# A minibinder against a winged helix-turn-helix regulator

The target is a winged helix-turn-helix transcriptional regulator from an unclassified Macrococcus.

Target sequence: MCPKFEQAVALLSHRWNGLIIYQLLECDKRFSELQQSIGISNKVLSERLKYLEQQKIIIKEVISVSPMNVIYQLTPKGQALAPVIDQIEMWSKEWLK

Starting minibinder: SIRREMRGYAREIRRALAEGRLDEAKRLARYARARFSVAVHRRFEAGGVSPEERERLERQLKALNRTRISSEEQMERYLRALEGIDFD

Here is the predicted structure of the unmutated complex.
């Protein structure tokens, strides 16, 4: 059993992680855009974003500070998940009701 | 080259749009962005990047990352960004 494969599965199996990555594959987004698109509470979204940042999947970018304006984006590591997420979506459309 | 690859993606995306295959176009757009993102990352890891080159590559990456791809109008802006990539 490959430990790296287990880590990848663990990352993708967290309830909200895949959905957040899916949204950011469209474009960089503000916190409120992610919240509205996914229907996730602010507290849970904040916790998931911190986790994904710790895993180096996303990065938080401060666009301005007066007013404070923050955007979330995929790192190269996160962008590399595009084919994986795409295959999950295609599989789900074919096999899940 | 990366420039050639991105223009290849742009041609395929335009073909998919002309044939009414929006889902295919969106898939290709995501793949192009991923390919470019990884290429920029590897270029930075290799070192020797001038401040001007770093700024140019980062600006190009931001243009792709911040452009939506959900509609044909948004995809046209994305395609222009993709076709304008200057990488070597």
């Amino acid at each position: 059993m490959c430990p790296k494969f287990e880590q990848a599965v663990a990352l993708l199996s967290h309830r909200w992680n895949g959905l957040i990555i899916y949204q950011l594959l469209e474009c960089d987004k503000r916190f409120s855009e992610l919240q509205q698109s996914i229907g996730i509470s602010n507290k849970v979204l904040s916790e998931r974003l911190k986790y994904l940042e710790q895993q180096k999947i996303i990065i938080k970018e401060v666009i301005s500070v007066s007013p404070m304006n923050v955007i979330y984006q995929l790192t190269p590591k996160g962008q590399a998940l595009a084919p994986v997420i795409d295959q999950i979506e295609m599989w789900s459309k074919e096999w899940l009701k | 080259s990366i420039r050639r690859e991105m223009r290849g993606y742009a041609r395929e995306i335009r073909r998919a749009l002309a044939e009414g295959r929006l889902d295919e176009a969106k898939r290709l757009a995501r793949y192009a962005r991923a390919r470019f993102s990884v290429a920029v990352h590897r270029r930075f890891e290799a070192g020797g990047v001038s401040p001007e080159e770093r700024e140019r590559l980062e600006r190009q990456l931001k243009a792709l990352n911040r452009t939506r791809i959900s509609s044909e109008e948004q995809m046209e802006r994305y395609l222009r960004a993709l076709e304008g990539i200057d990488f070597d």

The site is built largely from target helices, and much of it is acidic. One stretch runs from Pro76 through Gln79, Ala80, Ala82 and Pro83 to Asp86, Glu89, Met90 and Lys93. Nearby, Leu25 and Glu26 lead into a loop of Cys27, Asp28 and Lys29, with Glu33 just beyond, while strands contribute Glu61, Ile71 and Gln73.

The binder lays its second helix along the first stretch and against target Leu25 and Glu26. Its third helix and the following loop face the region around target Asp28. All the structures and binding outcomes described here are computed predictions, not measurements.

## The second and third helices

With Arg30 to Lys, the binder is expected to bind about as tightly as the starting design. Arg30, on the second helix, rests against target Leu25 and forms a salt bridge with target Asp86. Lysine keeps the positive charge and the Leu25 contact but gives up the bridge, which suggests that this particular ion pair is worth little. The starting design remains the current lead.

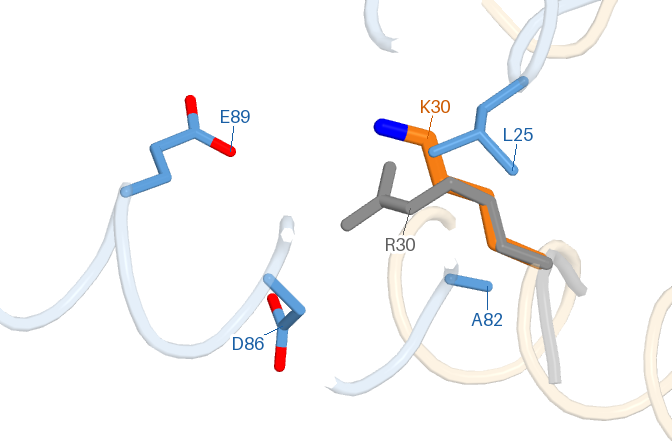
Arg30 to Lys, with the old side chain in gray, the new one in orange, and target Leu25, Ala82, Asp86 and Glu89 in blue. Throughout, dashed lines are the polar contacts of just the one model drawn; a bond that most other predictions lack is treated as absent in the text.

Swap Asn65 to Arg, on the third helix, and the design ends up a stronger predicted binder. Asn65 makes a backbone-to-backbone hydrogen bond with target Asp28 and another hydrogen bond with target Gln79. Arginine keeps the backbone bond and trades the Gln79 bond for one with target Gln73. It also lies against Asp28 and Gln73 and forms salt bridges with target Asp28 and Glu61. A long, positive side chain seems well suited to reaching both acids, and this variant becomes the current lead.

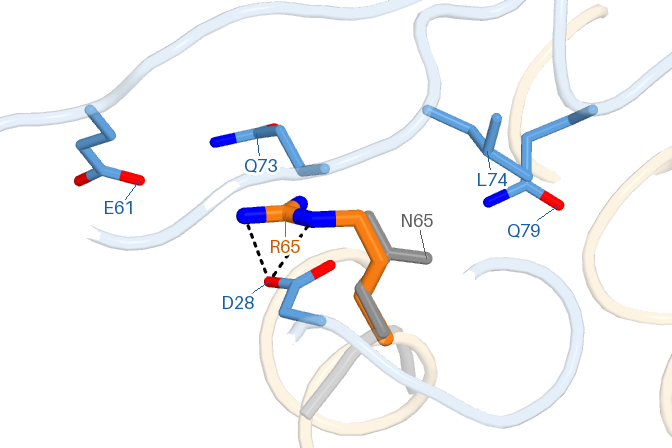
Asn65 to Arg, beside target Asp28, Glu61, Gln73 and Gln79.

Introduce Tyr31 to Leu and what you get is no real shift in predicted binding. Tyr31, on the second helix, covers target Ala82, Pro83 and Asp86 and hydrogen bonds to Asp86. Leucine touches only Ala82 and Asp86, and has no hydroxyl to offer. Among the adjustments elsewhere, binder Arg30 moves its salt bridge from target Asp86 to Glu89, and binder Val38 meets target Ala80. The gains and losses may simply cancel, and the current lead keeps its tyrosine.

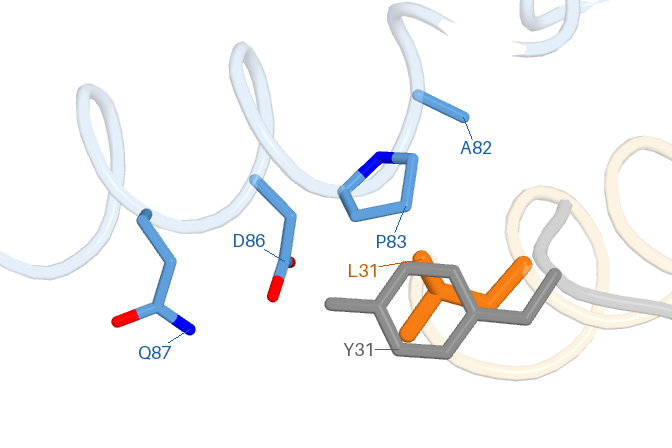
Tyr31 to Leu, with target Ala82, Pro83, Asp86 and Gln87.

The variant combining Arg66 to Leu with Thr67 to Lys is classed by the prediction as strongly affinity-reducing. Arg66, on the third helix, lies against target Asp28 and Ile71 and pairs its charge with Asp28 and Glu61. Thr67, in the following loop, only grazes target Glu26 and Cys27. The variant cannot be placed reliably on the target, so there are no new contacts to read. Taking a positive charge away from two acids is a plausible cause, but the swaps come together and neither can be singled out. Both are dropped.

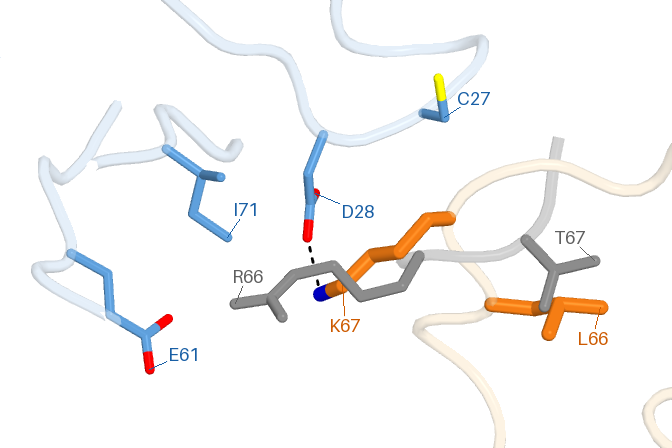
Arg66 to Leu and Thr67 to Lys, near target Cys27, Asp28, Glu61 and Ile71.

## Along the face of the second helix

Adding Asp23 to Tyr and Arg33 to Lys to the binder should make binding tighter. Asp23 forms a salt bridge with target Lys93, whereas tyrosine lies against both Lys93 and Glu89 and hydrogen bonds to the glutamate. At position 33, lysine does what arginine does, hydrogen bonding to the backbone of target Leu25 and Glu26 and touching Gln79. The visible change is at position 23, though that alone does not establish which swap is responsible. Both go into the current lead.

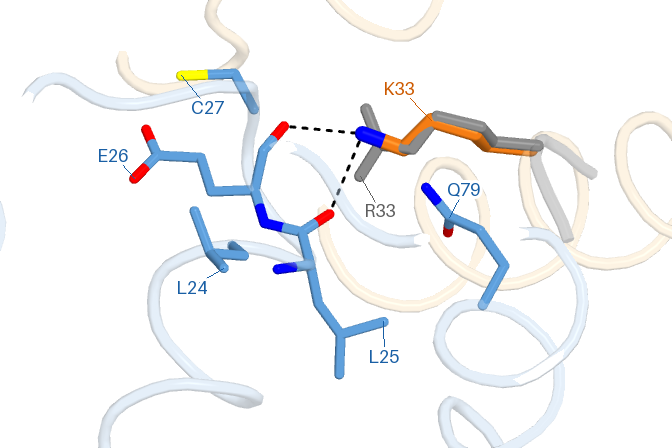
Arg33 to Lys, with target Leu24, Leu25, Glu26, Cys27 and Gln79.

There is reason to expect that Arg30 to Lys, tried again on this background, makes binding stronger. Arg30 now bridges to target Glu89. Lysine again loses the bridge and keeps target Leu25, while binder Tyr31 slips off target Ala82. These contacts do not explain the gain. Since the same swap is neutral in the starting design, its effect appears to depend on the changes made at positions 23, 33 or 65. Lys30 is carried forward.

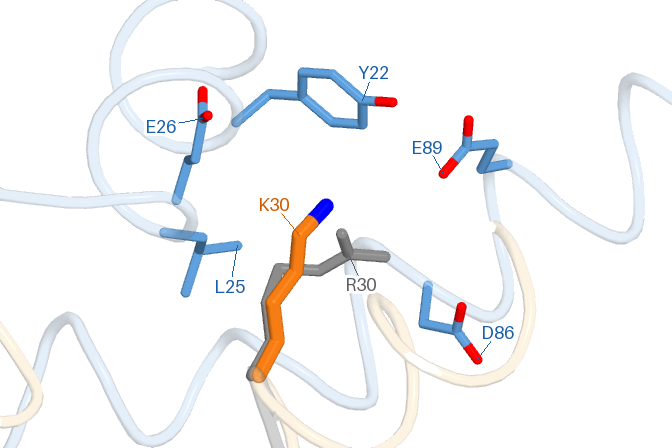
Arg30 to Lys, among target Tyr22, Leu25, Glu26, Asp86 and Glu89.

With Tyr31 to Leu, also on its second outing, the binder is expected to bind more tightly. The tyrosine at this point touches target Pro83 and Asp86 and hydrogen bonds to the latter. Leucine forgoes that bond but covers Ala82, Pro83 and Asp86 together. Binder Lys30 also picks up target Glu26, while binder Lys33 comes away from target Gln79. Leucine now reaches more of the small nonpolar patch than tyrosine does, the reverse of the earlier comparison, which may be why the outcome differs. Leu31 joins the current lead.

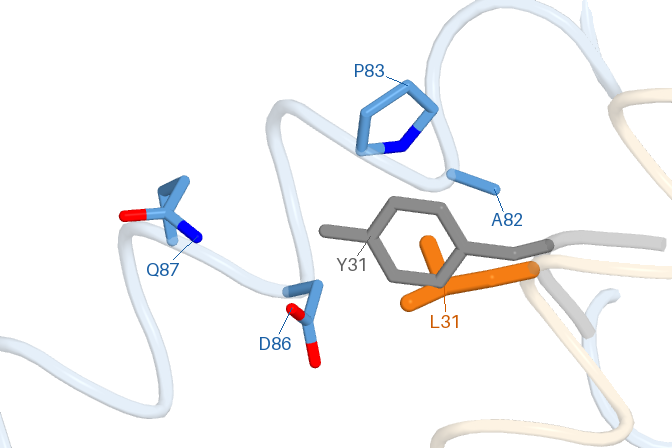
Tyr31 to Leu, facing target Ala82, Pro83, Asp86 and Gln87.

Swap Leu31 to Asn and the design ends up a much weaker binder in the prediction. Asparagine is close to leucine in size, yet it hardly meets target Ala82, Pro83 or Asp86, and binder Ala34 loses touch with target Gln79. An amide gives up water on burial, and alanine and proline side chains probably offer it little in return. Leu31 stays.

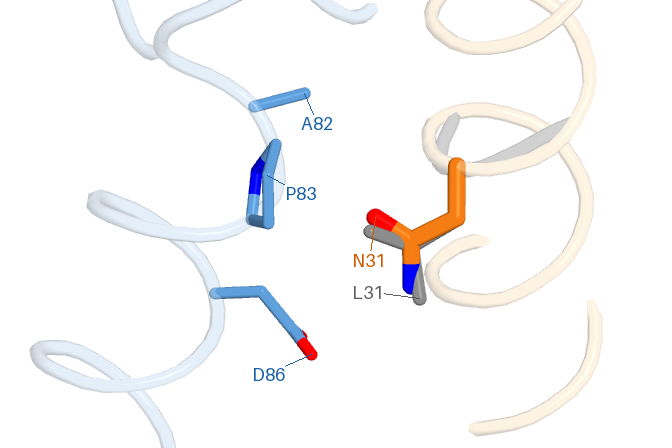
Leu31 to Asn, with target Ala82, Pro83 and Asp86.

Introduce Ala34 to Glu and what you get is a steep decline in predicted binding. Ala34, one helical turn beyond Leu31, sets its methyl group against target Gln79. The variant has no trustworthy bound arrangement, so any explanation is tentative, but a larger, negative side chain probably fits poorly where the helix runs close to an acidic target. The current lead keeps alanine.

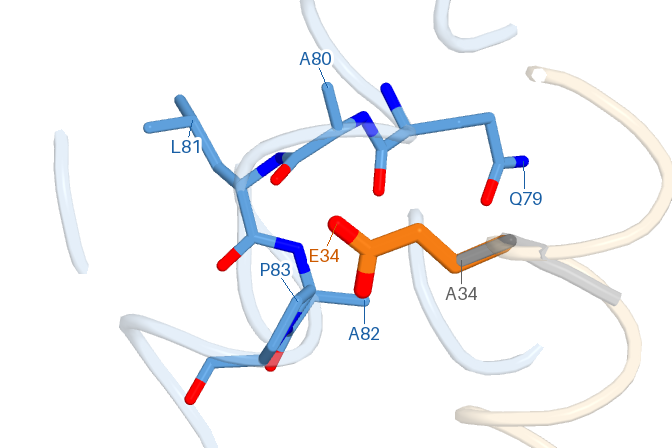
Ala34 to Glu, laid onto the earlier design's pose, with target Gln79, Ala80, Ala82 and Pro83.

## Around the target's loop and Asp86

The Arg68 to Met variant falls in the affinity-reducing class, as predicted. From the binder's loop, Arg68 leans on target Cys27 and forms a salt bridge with target Glu33. Methionine preserves the Cys27 contact but has no charge to pair with the acid. That points to the salt bridge as a useful part of what arginine supplies, and the swap is not kept.

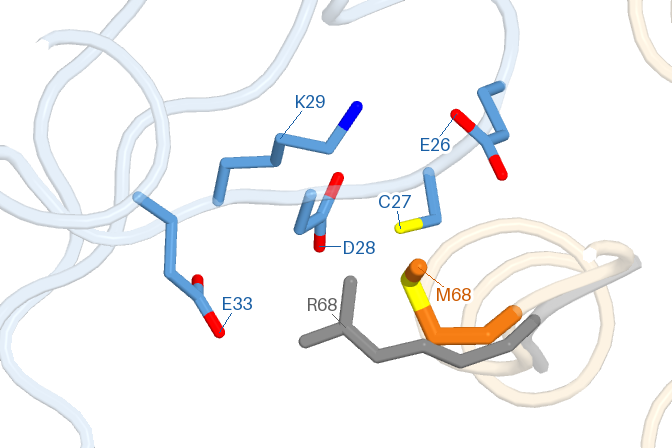
Arg68 to Met, beside target Cys27, Asp28, Lys29 and Glu33.

Adding Lys33 to Leu to the binder should make binding far weaker. Lys33 donates hydrogen bonds to the backbone of target Leu25 and Glu26, where a helix gives way to the loop. Leucine's side chain cannot do this, and it only brushes those residues and target Gln79. Binder Leu31 also loses target Pro83, and binder Ala34 loses Gln79. Both arginine and lysine make the backbone bonds, so a long, positive donor here may help seat the whole helix. Lys33 is retained.

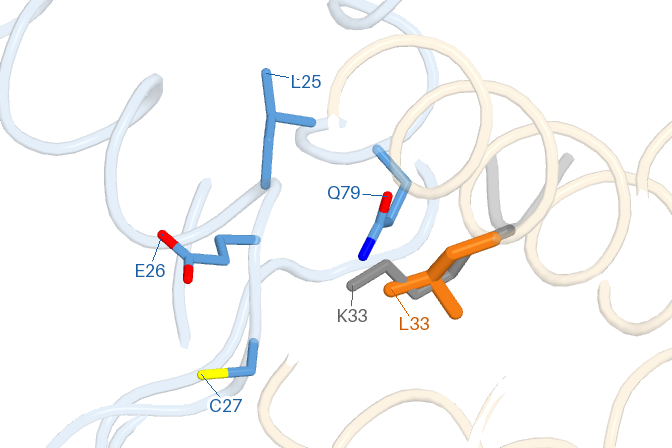
Lys33 to Leu, with target Leu25, Glu26, Cys27 and Gln79.

There is reason to expect that Arg27 to Asn makes binding much weaker. Arg27 extends from the second helix to form a salt bridge with target Asp86 and lie against Met90. The short, neutral asparagine does neither, making only glancing contact with target Asp86 and Glu89. Both reach and charge probably matter, especially as binder Lys30 offers Asp86 no bridge of its own. The current lead is unchanged.

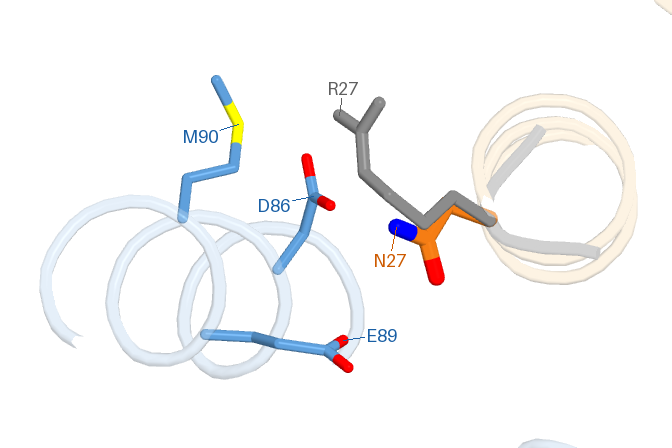
Arg27 to Asn, near target Asp86, Glu89 and Met90.

## Contacts around target Glu26 and Asp28

With Arg65 to His, the binder is expected to bind less tightly. Histidine keeps the backbone hydrogen bond to target Asp28 and settles against Gln79, but the salt bridges to Asp28 and Glu61 and the contacts with Gln73 all go. Binder Leu31 also comes off target Pro83. Shorter and mostly uncharged, histidine seems unable to span the same polar cluster, so Arg65 stays.

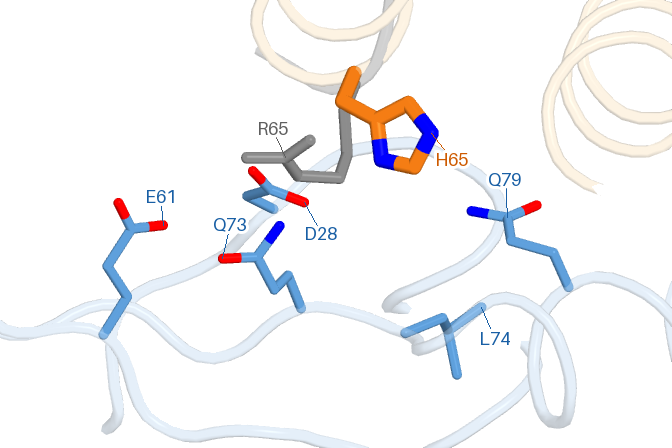
Arg65 to His, with target Asp28, Glu61, Gln73 and Gln79.

For Ser37 to Thr together with Arg68 to Phe, the computed verdict is a large loss of affinity. On the second helix, threonine keeps serine's contact with target Gln79 and adds Pro76. In the loop, phenylalanine keeps target Cys27 and adds Glu26 but loses the bridge to target Glu33. The neighbours shift too: binder Arg65 loses its backbone bond to target Asp28, and binder Arg66 loses both its packing and its salt bridge with that residue. This disruption may explain why the loss exceeds that with Met68, although it cannot be assigned to either swap alone. Neither is kept.

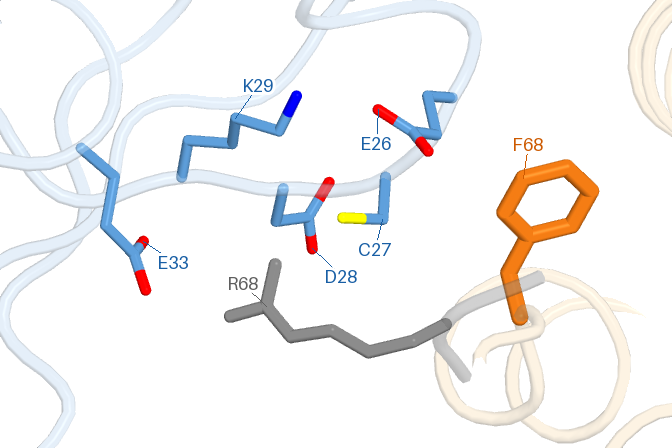
Arg68 to Phe, beside target Glu26, Cys27, Asp28 and Glu33.

Introduce Lys26 to Arg and what you get is essentially no shift in modelled binding. Binder Lys26, on the second helix, scarcely reaches target Glu26, whereas arginine forms a salt bridge with it. An ion pair at the margin of an interface often gains little over contact with water, which may be the case here. The current lead keeps lysine.

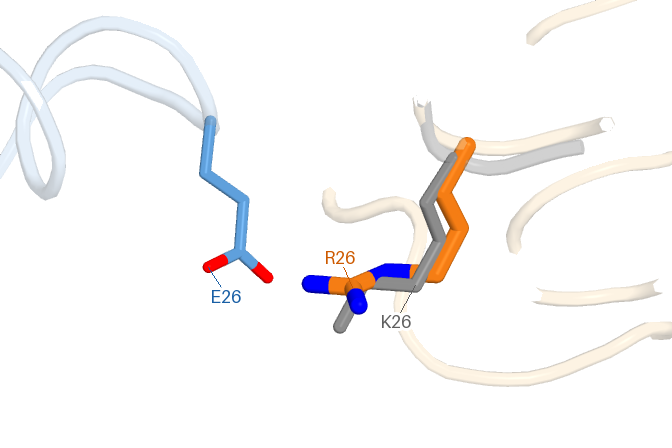
Binder Lys26 to Arg, with target Glu26.

Swap Arg65 to Gln and the design ends up a weaker predicted binder. Glutamine preserves the backbone bond to target Asp28 and the hydrogen bond to target Gln73. It loses arginine's packing against both, along with the salt bridges to Asp28 and Glu61. Together with the asparagine and histidine results, this suggests that hydrogen bonding alone cannot replace arginine's length and charge. The swap is set aside.

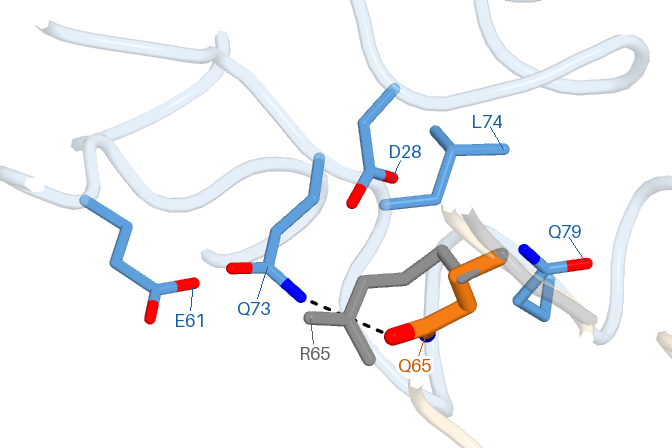
Arg65 to Gln, with target Asp28, Glu61, Gln73 and Gln79.

Adding Lys30 to Ser and Arg65 to Gln together should make binding far weaker. Lys30 lies against target Leu25 and Glu26, and serine replaces that packing with a hydrogen bond to the Leu25 backbone. Of arginine's contacts, Gln65 here keeps only the backbone bond to target Asp28, and binder Ala34 loses target Gln79. The drop is larger than with Gln65 alone, so Ser30 appears to add to the cost, at least in this combination. Neither swap is carried forward.

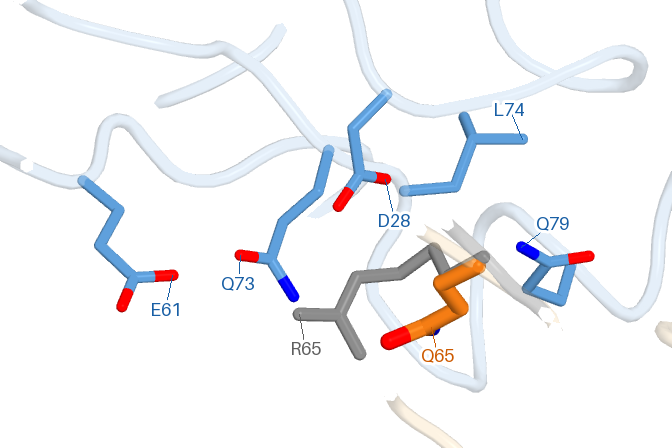
Arg65 to Gln in the double variant, near target Asp28, Glu61, Gln73 and Gln79.

## The whole interface

The best design overall carries Asp23 to Tyr, Arg30 to Lys, Tyr31 to Leu, Arg33 to Lys and Asn65 to Arg. It is predicted to bind far better than the starting design, and its interface is modelled with confidence.

Final minibinder: SIRREMRGYAREIRRALAEGRLYEAKRLAKLAKARFSVAVHRRFEAGGVSPEERERLERQLKALRRTRISSEEQMERYLRALEGIDFD

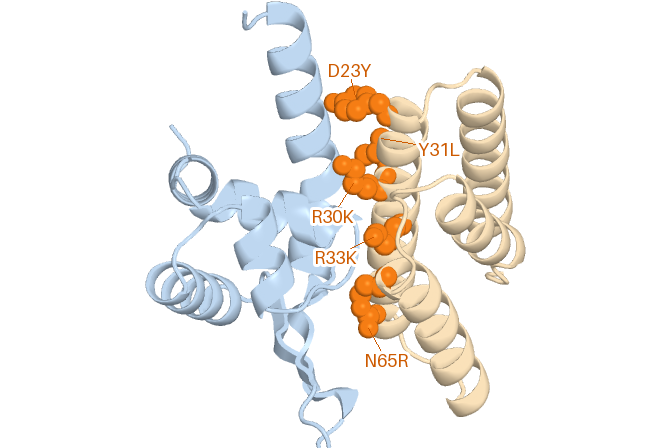
The final complex, with the target in pale blue, the binder in pale orange, and side chains that differ from the start as orange spheres.

The predictions favor long, positive side chains that reach particular target acids: binder Arg27 for Asp86, Arg65 for Asp28 and Glu61, and Arg68 for Glu33. Binder Arg66 probably belongs with them, although it is changed only as part of a pair. Not every salt bridge pays, since adding one at position 26 makes no clear difference and the one at position 30 is dispensable.

Along the binder's second helix, they favor a long donor such as Lys33 for the target backbone at Leu25 and Glu26, a hydrophobic Leu31 over target Ala82 and Pro83, and a small Ala34 against target Gln79. Lysine suits position 30, and Tyr23 comes with a gain when introduced alongside Lys33. Lys30 and Leu31 help only after other positions have changed, so a neutral swap can be worth revisiting.

The changes to avoid, by these predictions, are a small polar residue at 31, a larger acidic one at 34, a nonpolar one at 33, and shorter or uncharged replacements for the arginines that hold the target's acids.